Designing a minibinder against a HutD family protein

The chemical problem at this site is how to fit a small helical protein against a surface of strands and loops that mixes nonpolar side chains, exposed backbone and charges of both signs. Burying nonpolar surface can stabilize a complex, but any polar group that gives up its water needs a new partner.

The target, a HutD family protein: MQALPVVRYADLSAQPWKNGKGVSRTVLSDSDARGAWSWKVSVAEISQAQPYSQYPGIQRIQVALGPGEIDLNIGGQAHRLHAGEQVAFAGEDEVSVAPLGTGFLALNLMFVGEKWEAKVSTIGAASLRATSGEGKILVAQDEYCRADGEPLARLDALIVPAESQVTTAGHFYLVAFTPLAKVSDSEA

The starting binder, 65 residues long: SEHIRRVIRRYLRPGRRSDDKGMRRFQIQAIKVAVRQAGRRHGVPVSETRRVLRALERYFAKLLA

Computed backbone of the complex, before any changes:
Amino acid sequence: MQALPVVRYADLSAQPWKNGKGVSRTVLSDSDARGAWSWKVSVAEISQAQPYSQYPGIQRIQVALGPGEIDLNIGGQAHRLHAGEQVAFAGEDEVSVAPLGTGFLALNLMFVGEKWEAKVSTIGAASLRATSGEGKILVAQDEYCRADGEPLARLDALIVPAESQVTTAGHFYLVAFTPLAKVSDSEA
Amino acid sequence: SEHIRRVIRRYLRPGRRSDDKGMRRFQIQAIKVAVRQAGRRHGVPVSETRRVLRALERYFAKLLA
């Protein structure tokens, strides 16, 4: 009785964009039956330069996964991201992107800024615990990752529910959410 | 399936959990992933796993209302 839930990257459904310039795979979200969500973790394959759609009220964190680099222009400011680097921006910002090679992947965290505080960080080998007020998702950076001795493939996502713990080997992106206490206390 | 039922019992145990609505939504997604994982691991037909997930969705919708 111990295996924490794992979303296998290889099992995810690819959703081609209507413009043909990329594909998205939703790793996990809190979508309800009508498709409404307040946070979403996804992996995008970005094949061509393009503007991003705007999402008022949504905060975004994008991590470059490679291969190669991506240029982003955020509100007129240029950023170049190498693999492992990240940028945060508001969903209402004007953003355009240009991958500098083929097969470029990005990890995306999108969340309602009024409801959540969220971040993406990196961890190596660790003993890691989620408290009752935390949501944690560990995304494997390569095929050498393990969770409690169980192997993970690159971009497999381990879910660490509240009051659970895990011992990891290898390197992960740690996606962490905390609900904003004011919203949770007064609106519930 | 016995395997899926065991996962559901483990994650739906009464007792300590966050009263925060957002954190309940996170936990619900974890349960759904755990059910899918158990189904794949133990060769449960995809249609049966889907049926269980739909039933869980209805149950969770009542819980979050």

All structures and changes in binding here come from computation, and none has been measured. Each candidate is compared with the parent sequence, the best design up to that point, whose replacements it inherits. Replacements are always in the binder, and target residues are identified as such.

1. What happens to binding if we go with R25S+F26L+R40S? Prediction: It gets weaker. All three positions lie in the binder's second helix. R25 forms a salt bridge and a backbone hydrogen bond with target D30, which serine only grazes, and S40 cannot reproduce the salt bridge from R40 to target D11. F26 sits among target W39, G135, I137, I159 and F177, and the smaller leucine no longer reaches F177. Any of these losses could contribute, and the parent sequence stays.

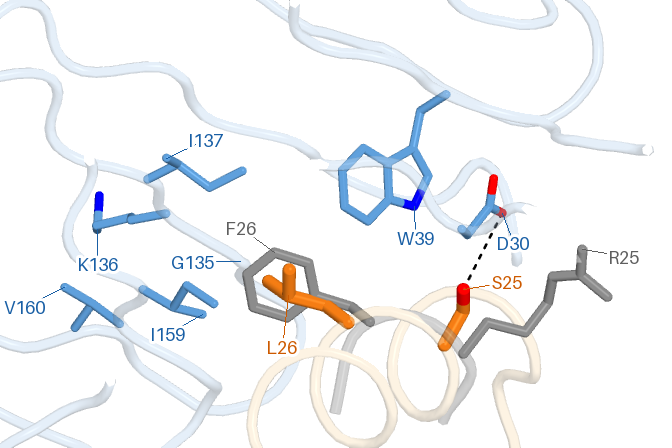
F26L and R25S near target D30, W39, I137 and I159, with old side chains gray, new ones orange and target residues blue. The close-ups each come from a single predicted structure, whose polar contacts are dashed; some don't hold up in repeat predictions, and the text doesn't count them.

2. Is F26D+E57R likely to improve, impair or maintain binding? Prediction: It likely impairs binding severely, and the candidate is dropped. No reliable bound structure emerges, so the new contacts are unknown. E57, in the third helix, only brushes target S31, D32 and A33, whereas F26 fills a nonpolar pocket. Burying a carboxylate there is the more plausible cause, although the replacements are not separated.

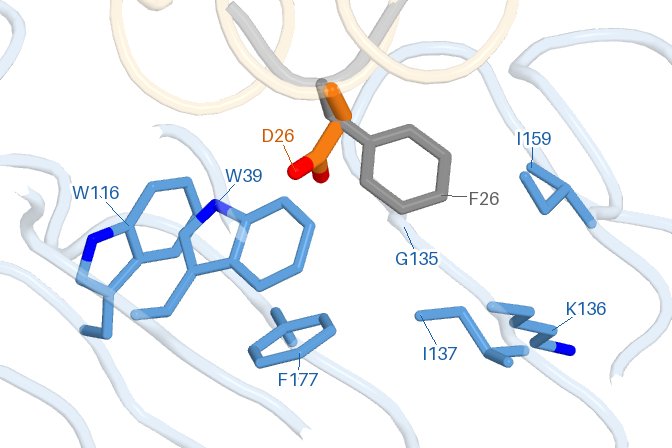
F26D, laid onto the earlier design's pose, with target W39, I137, I159 and F177.

3. How does T49E affect complex formation with the target? Prediction: Complex formation is essentially unaffected. Neither threonine nor glutamate at this third-helix position keeps in contact with the target, so the added charge presumably has little to act on. The parent sequence keeps T49.

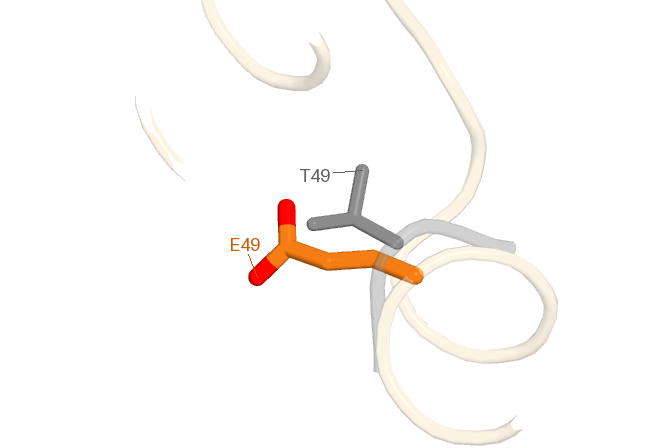
T49E, with no target residue close enough to be drawn.

4. What happens to binding with S18M+D20N? Prediction: Very little changes, and neither replacement is kept. Both lie in the loop between the binder's first two helices. S18 grazes target S132, M18 instead grazes target A162, and N20 rests on target P179 as D20 does. Binder Q27 gains a hydrogen bond to the backbone of target A162, without evident benefit.

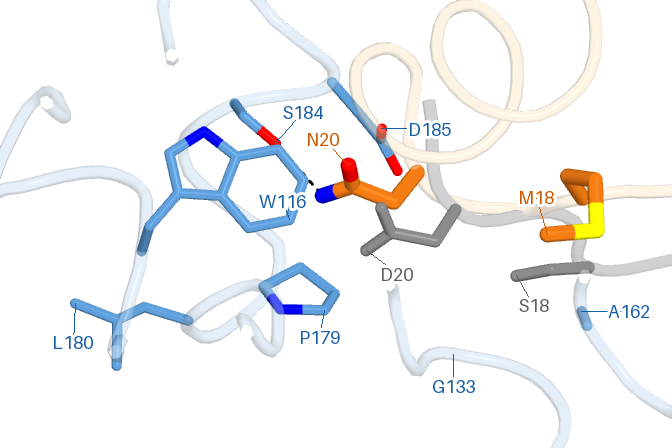
D20N and S18M near target W116, G133, A162 and P179.

5. Would you expect D20K+A34V to improve, impair or maintain binding? Prediction: It likely impairs binding. K20 keeps the contact with target P179 and extends to target A181, while V34, in the second helix, lies against target P5 as alanine does. Binder Q27 gains packing on target P161, but binder R25 loses its packing on target D30. These contacts offer no clear explanation, though a β-branched valine suits a helix less well than alanine. The parent sequence stands.

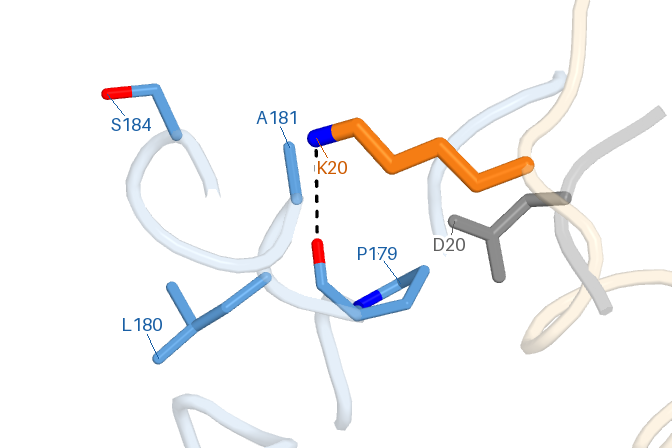
D20K beside target P179, L180 and A181.

6. What does D20G+Q29D do to complex formation? Prediction: Complex formation is disfavoured, so the candidate is set aside. Glycine gives up the contact with target P179. Q29, in the second helix, lies along target L28, S29 and D30, but the shorter aspartate reaches only L28, and binder R25 loses its salt bridge to target D30. A new negative charge near that acidic residue may be costly, as may a more flexible binder loop.

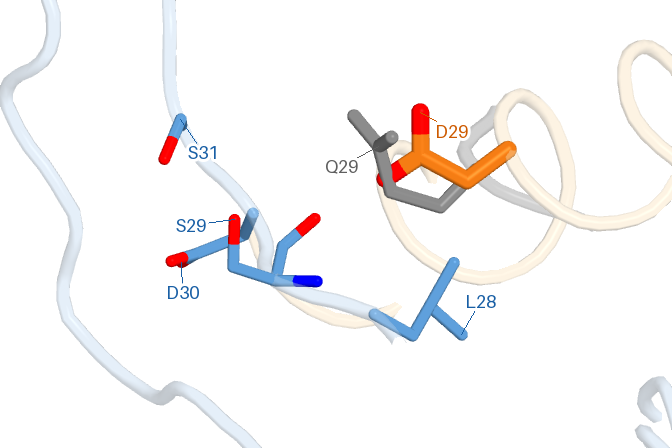
Q29D beside target L28, S29, D30 and S31.

7. What happens to binding if we choose F26W+A30Y+V33Y? Prediction: It gets much weaker, and the parent sequence is retained. The complex cannot be modelled with confidence. In the parent, F26 occupies its pocket, A30 lies against target P161, and V33 fits among target P5, V6, V7 and I159. Enlarging all three on one face of the helix probably overcrowds the interface, though no single replacement can be blamed.

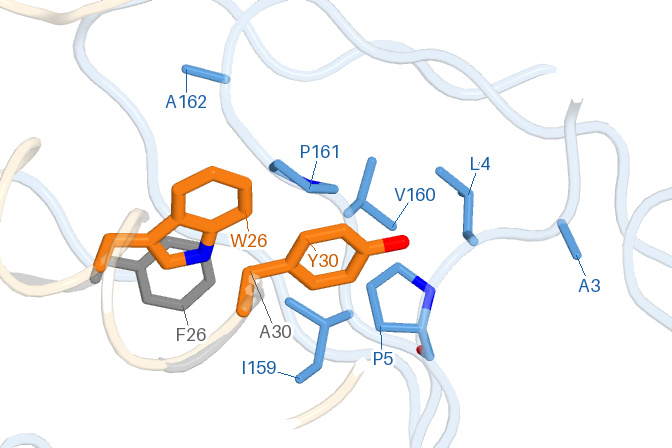
F26W and A30Y, laid onto the earlier design's pose, with target P5, I159, P161 and A162.

8. Does Y11S improve, impair or maintain binding? Prediction: It likely maintains binding. Y11, in the first helix, rests on target P5, while serine makes no lasting contact. Aromatic rings often pack well against proline, but this pairing seems to contribute little here. With no gain, Y11 stays.

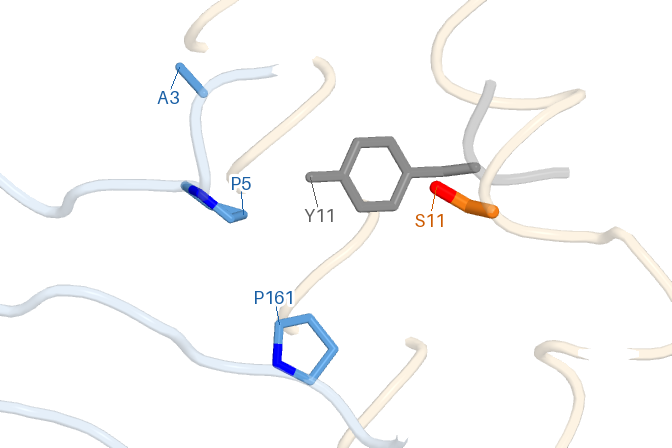
Y11S near target A3, P5 and P161.

9. What is the effect of D20N on complex formation? Prediction: Complex formation is left about the same. Asparagine resembles aspartate in shape and touches target P179 just as it does, which suggests that the negative charge at this loop position is dispensable. The parent sequence is unchanged.

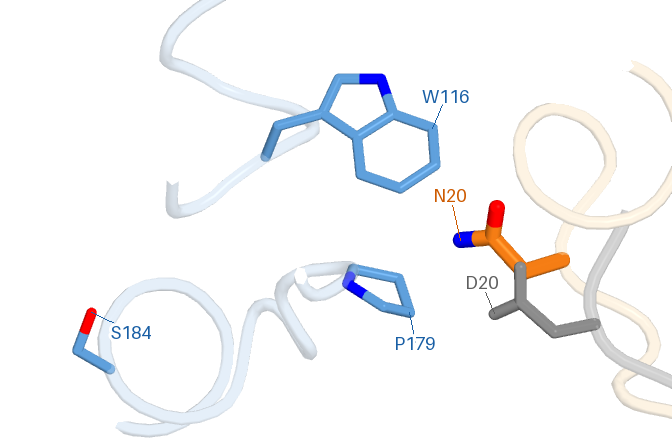
D20N near target W116, P179 and S184.

10. What happens to binding with D20S+V35I+T49S? Prediction: It is roughly unchanged, and nothing is carried forward. Serine preserves the contact with target P179, while binder positions 35 and 49, in the second and third helices, stay clear of the target before and after. Binder R10 gains a hydrogen bond to the backbone of target Q2, and binder Q37 gains packing on target P5, but neither brings a discernible advantage.

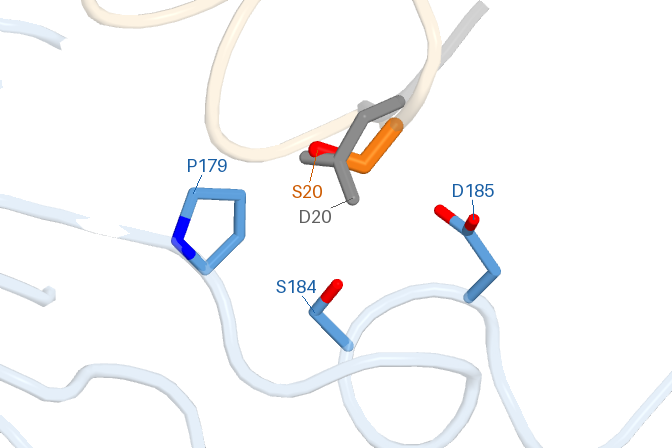
D20S near target P179, S184 and D185.

11. Is G22D likely to improve, impair or maintain binding? Prediction: It likely improves binding. G22, near the start of the second helix, scarcely meets target W116. Aspartate packs against that ring and forms a salt bridge with target K115. These additions plausibly explain the gain, and an acidic residue also tends to stabilize the first turn of a helix. G22D enters the parent sequence.

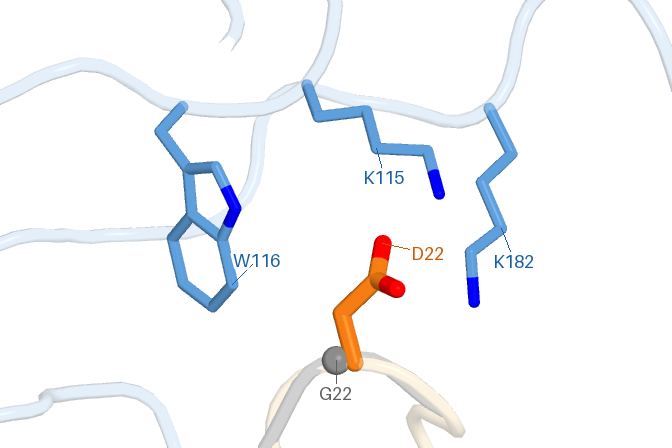
G22D with target K115, W116 and K182.

12. How does R10L+Q27E+A34E affect complex formation? Prediction: Complex formation is disfavoured. R10, in the first helix, packs against target Q2, which leucine hardly reaches. In the second helix, E27 only skims target A162, as Q27 does, and E34 takes the place of alanine against target P5. The lost packing or a carboxylate beside the nonpolar proline could be responsible. The parent sequence still carries only G22D.

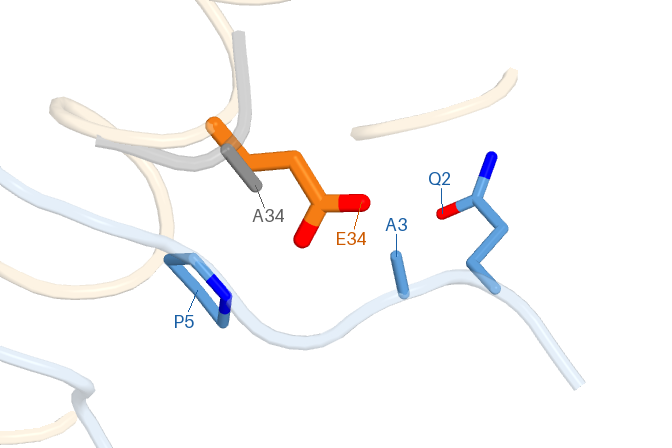
A34E beside target Q2, A3 and P5.

13. What happens to binding if we go with P14I? Prediction: It stays about the same. P14, in the first helix, makes no persistent contact, whereas isoleucine reaches target A162. Binder Q27 also settles against that alanine and hydrogen bonds to its backbone. It is unclear why these contacts bring no gain, and the replacement is not adopted.

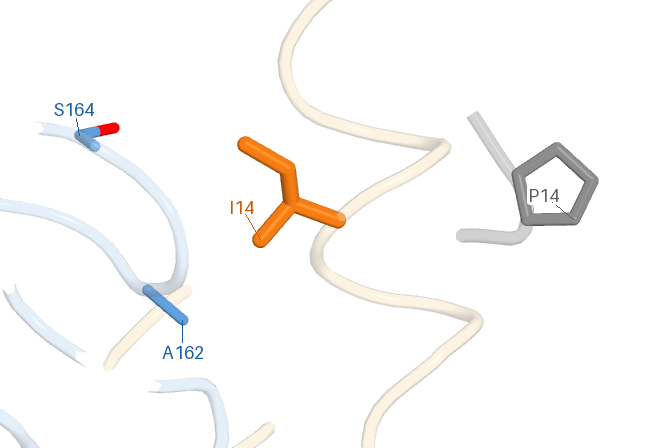
P14I, with the old binder laid onto the new pose, near target A162 and S164.

14. Would you expect Q37I to improve, impair or maintain binding? Prediction: It likely impairs binding greatly, so Q37 stays. In the parent sequence, this second-helix glutamine hydrogen bonds to the backbone of target V6. With isoleucine, no dependable bound arrangement is found. A branched hydrocarbon cannot satisfy exposed backbone groups, which suggests that the amide helps hold the helix in place.

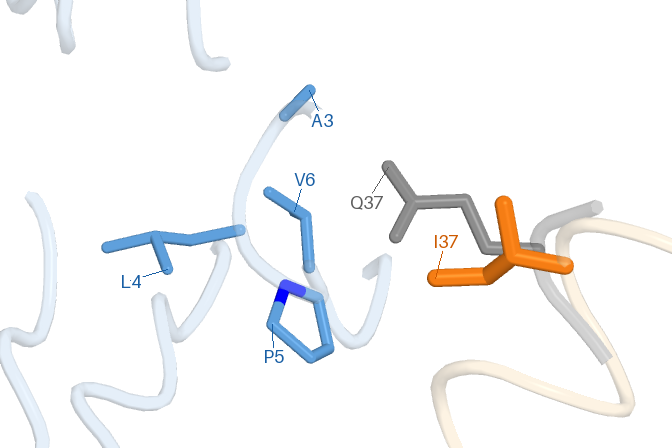
Q37I with target A3, L4, P5 and V6.

15. What does Y11F+P14I+S18M do to complex formation? Prediction: Complex formation is favoured, and all three replacements join G22D in the parent sequence. Y11 by now rests on target P161, and phenylalanine keeps that contact without the hydroxyl. I14 reaches target A162 and E163, where proline makes no steady contact, and M18 packs on target S132 and A162, where serine only grazes S132.

Elsewhere, binder Q27 hydrogen bonds to the backbone of target A162, binder Q37 packs on target P5, and binder R41 forms a salt bridge with target E150, while binder R10 leaves target Q2. P14I alone and S18M with D20N show no predicted gain, so the nonpolar side chains may work together, but Y11F is never tested alone.

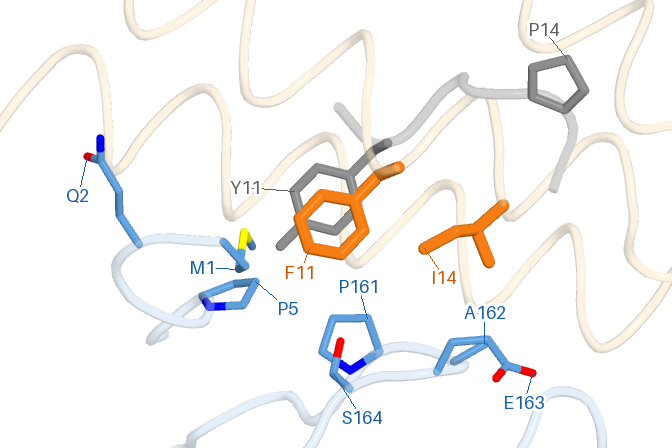
Y11F and P14I near target P5, P161, A162 and E163.

16. What happens to binding with D20S+A34F? Prediction: It improves, and both replacements enter the parent sequence. Serine keeps the contact with target P179, and phenylalanine offers target P5 a broad ring in place of a methyl group. Binder V7 now touches target Q2, and binder R10 hydrogen bonds to the backbone of target E163.

On the other side, binder M18 leaves target A162, binder Q37 loses its hydrogen bond to target V6, and binder R25 comes near the like charge of target K115. Since D20S appears in the neutral candidate 10, A34F is the likelier contributor, though this is an inference.

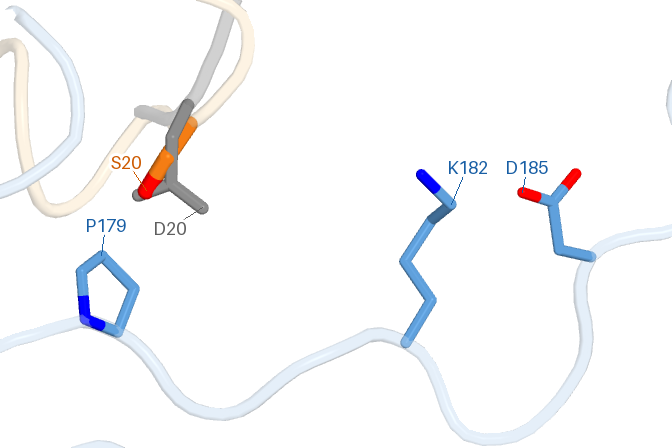
D20S near target P179, K182 and D185.

17. Does F34E improve, impair or maintain binding? Prediction: It likely impairs binding sharply, and F34 is retained. Glutamate still touches target P5, and it adds packing and a hydrogen bond with target Q2. Binder Q37 regains its bond to target V6 and binder R25 escapes target K115, but binder V7 and R10 lose their links to target Q2 and E163, respectively. The new polar contacts apparently cannot repay the exchange of an aromatic ring for a charge beside proline, which also fits candidate 12.

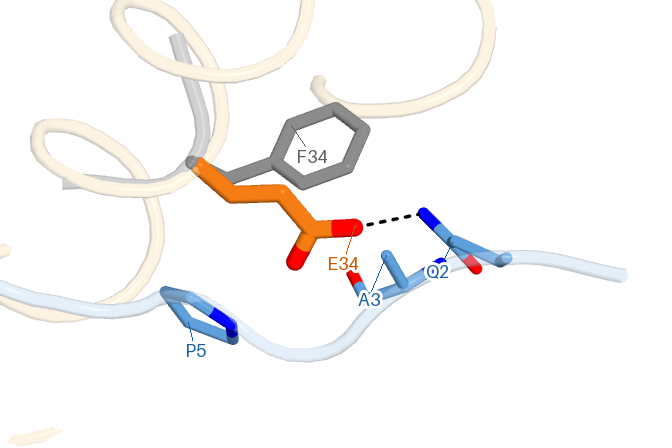
F34E with target Q2, A3 and P5.

The best design overall is candidate 16, carrying Y11F+P14I+S18M+D20S+G22D+A34F. It is predicted to bind far better than the starting design, and its interface is modelled with confidence.

Final sequence: SEHIRRVIRRFLRIGRRMDSKDMRRFQIQAIKVFVRQAGRRHGVPVSETRRVLRALERYFAKLLA

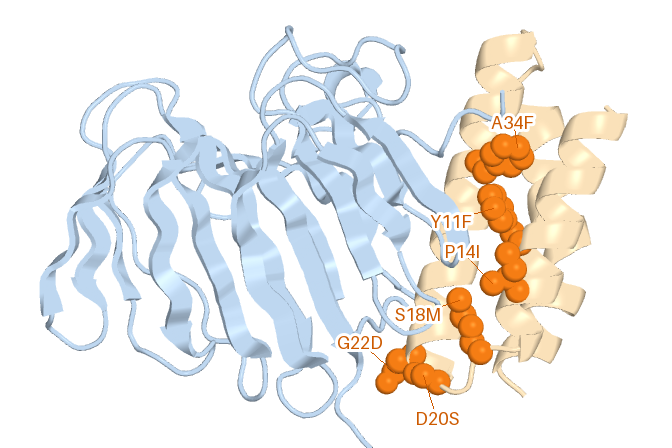
The whole final complex, with the target pale blue, the binder pale orange and side chains that differ from the start as orange spheres.

The predictions favour a binder whose second helix carries the interface. F26 fills the pocket around target W39, I137, I159 and F177, M23 lies against target W116 and P179, and the compact A30 and V33 fit close to target P161 and P5, respectively. Position 34 prefers an aromatic ring to an acid against target P5, although the nonpolar valine appears in a candidate predicted to be weaker. Nonpolar side chains at binder positions 11, 14 and 18 are favoured as a group, along target P161, A162 and S132.

The best-supported polar choices are aspartate at binder position 22, paired with target K115, and glutamine at 37, which in the final model bonds to the backbone of target L4. Binder Q29 lies along target L28 to D30, and binder R40 and R41 pair with target D11 and E150, though their individual worth is untested. Binder position 20 accepts small polar residues, and position 49 appears tolerant.

The predictions argue against isoleucine at binder position 37 and glutamate at 34. On evidence from combined replacements only, they also argue against shrinking or charging F26, placing an acid at 29, or enlarging 26, 30 and 33 together.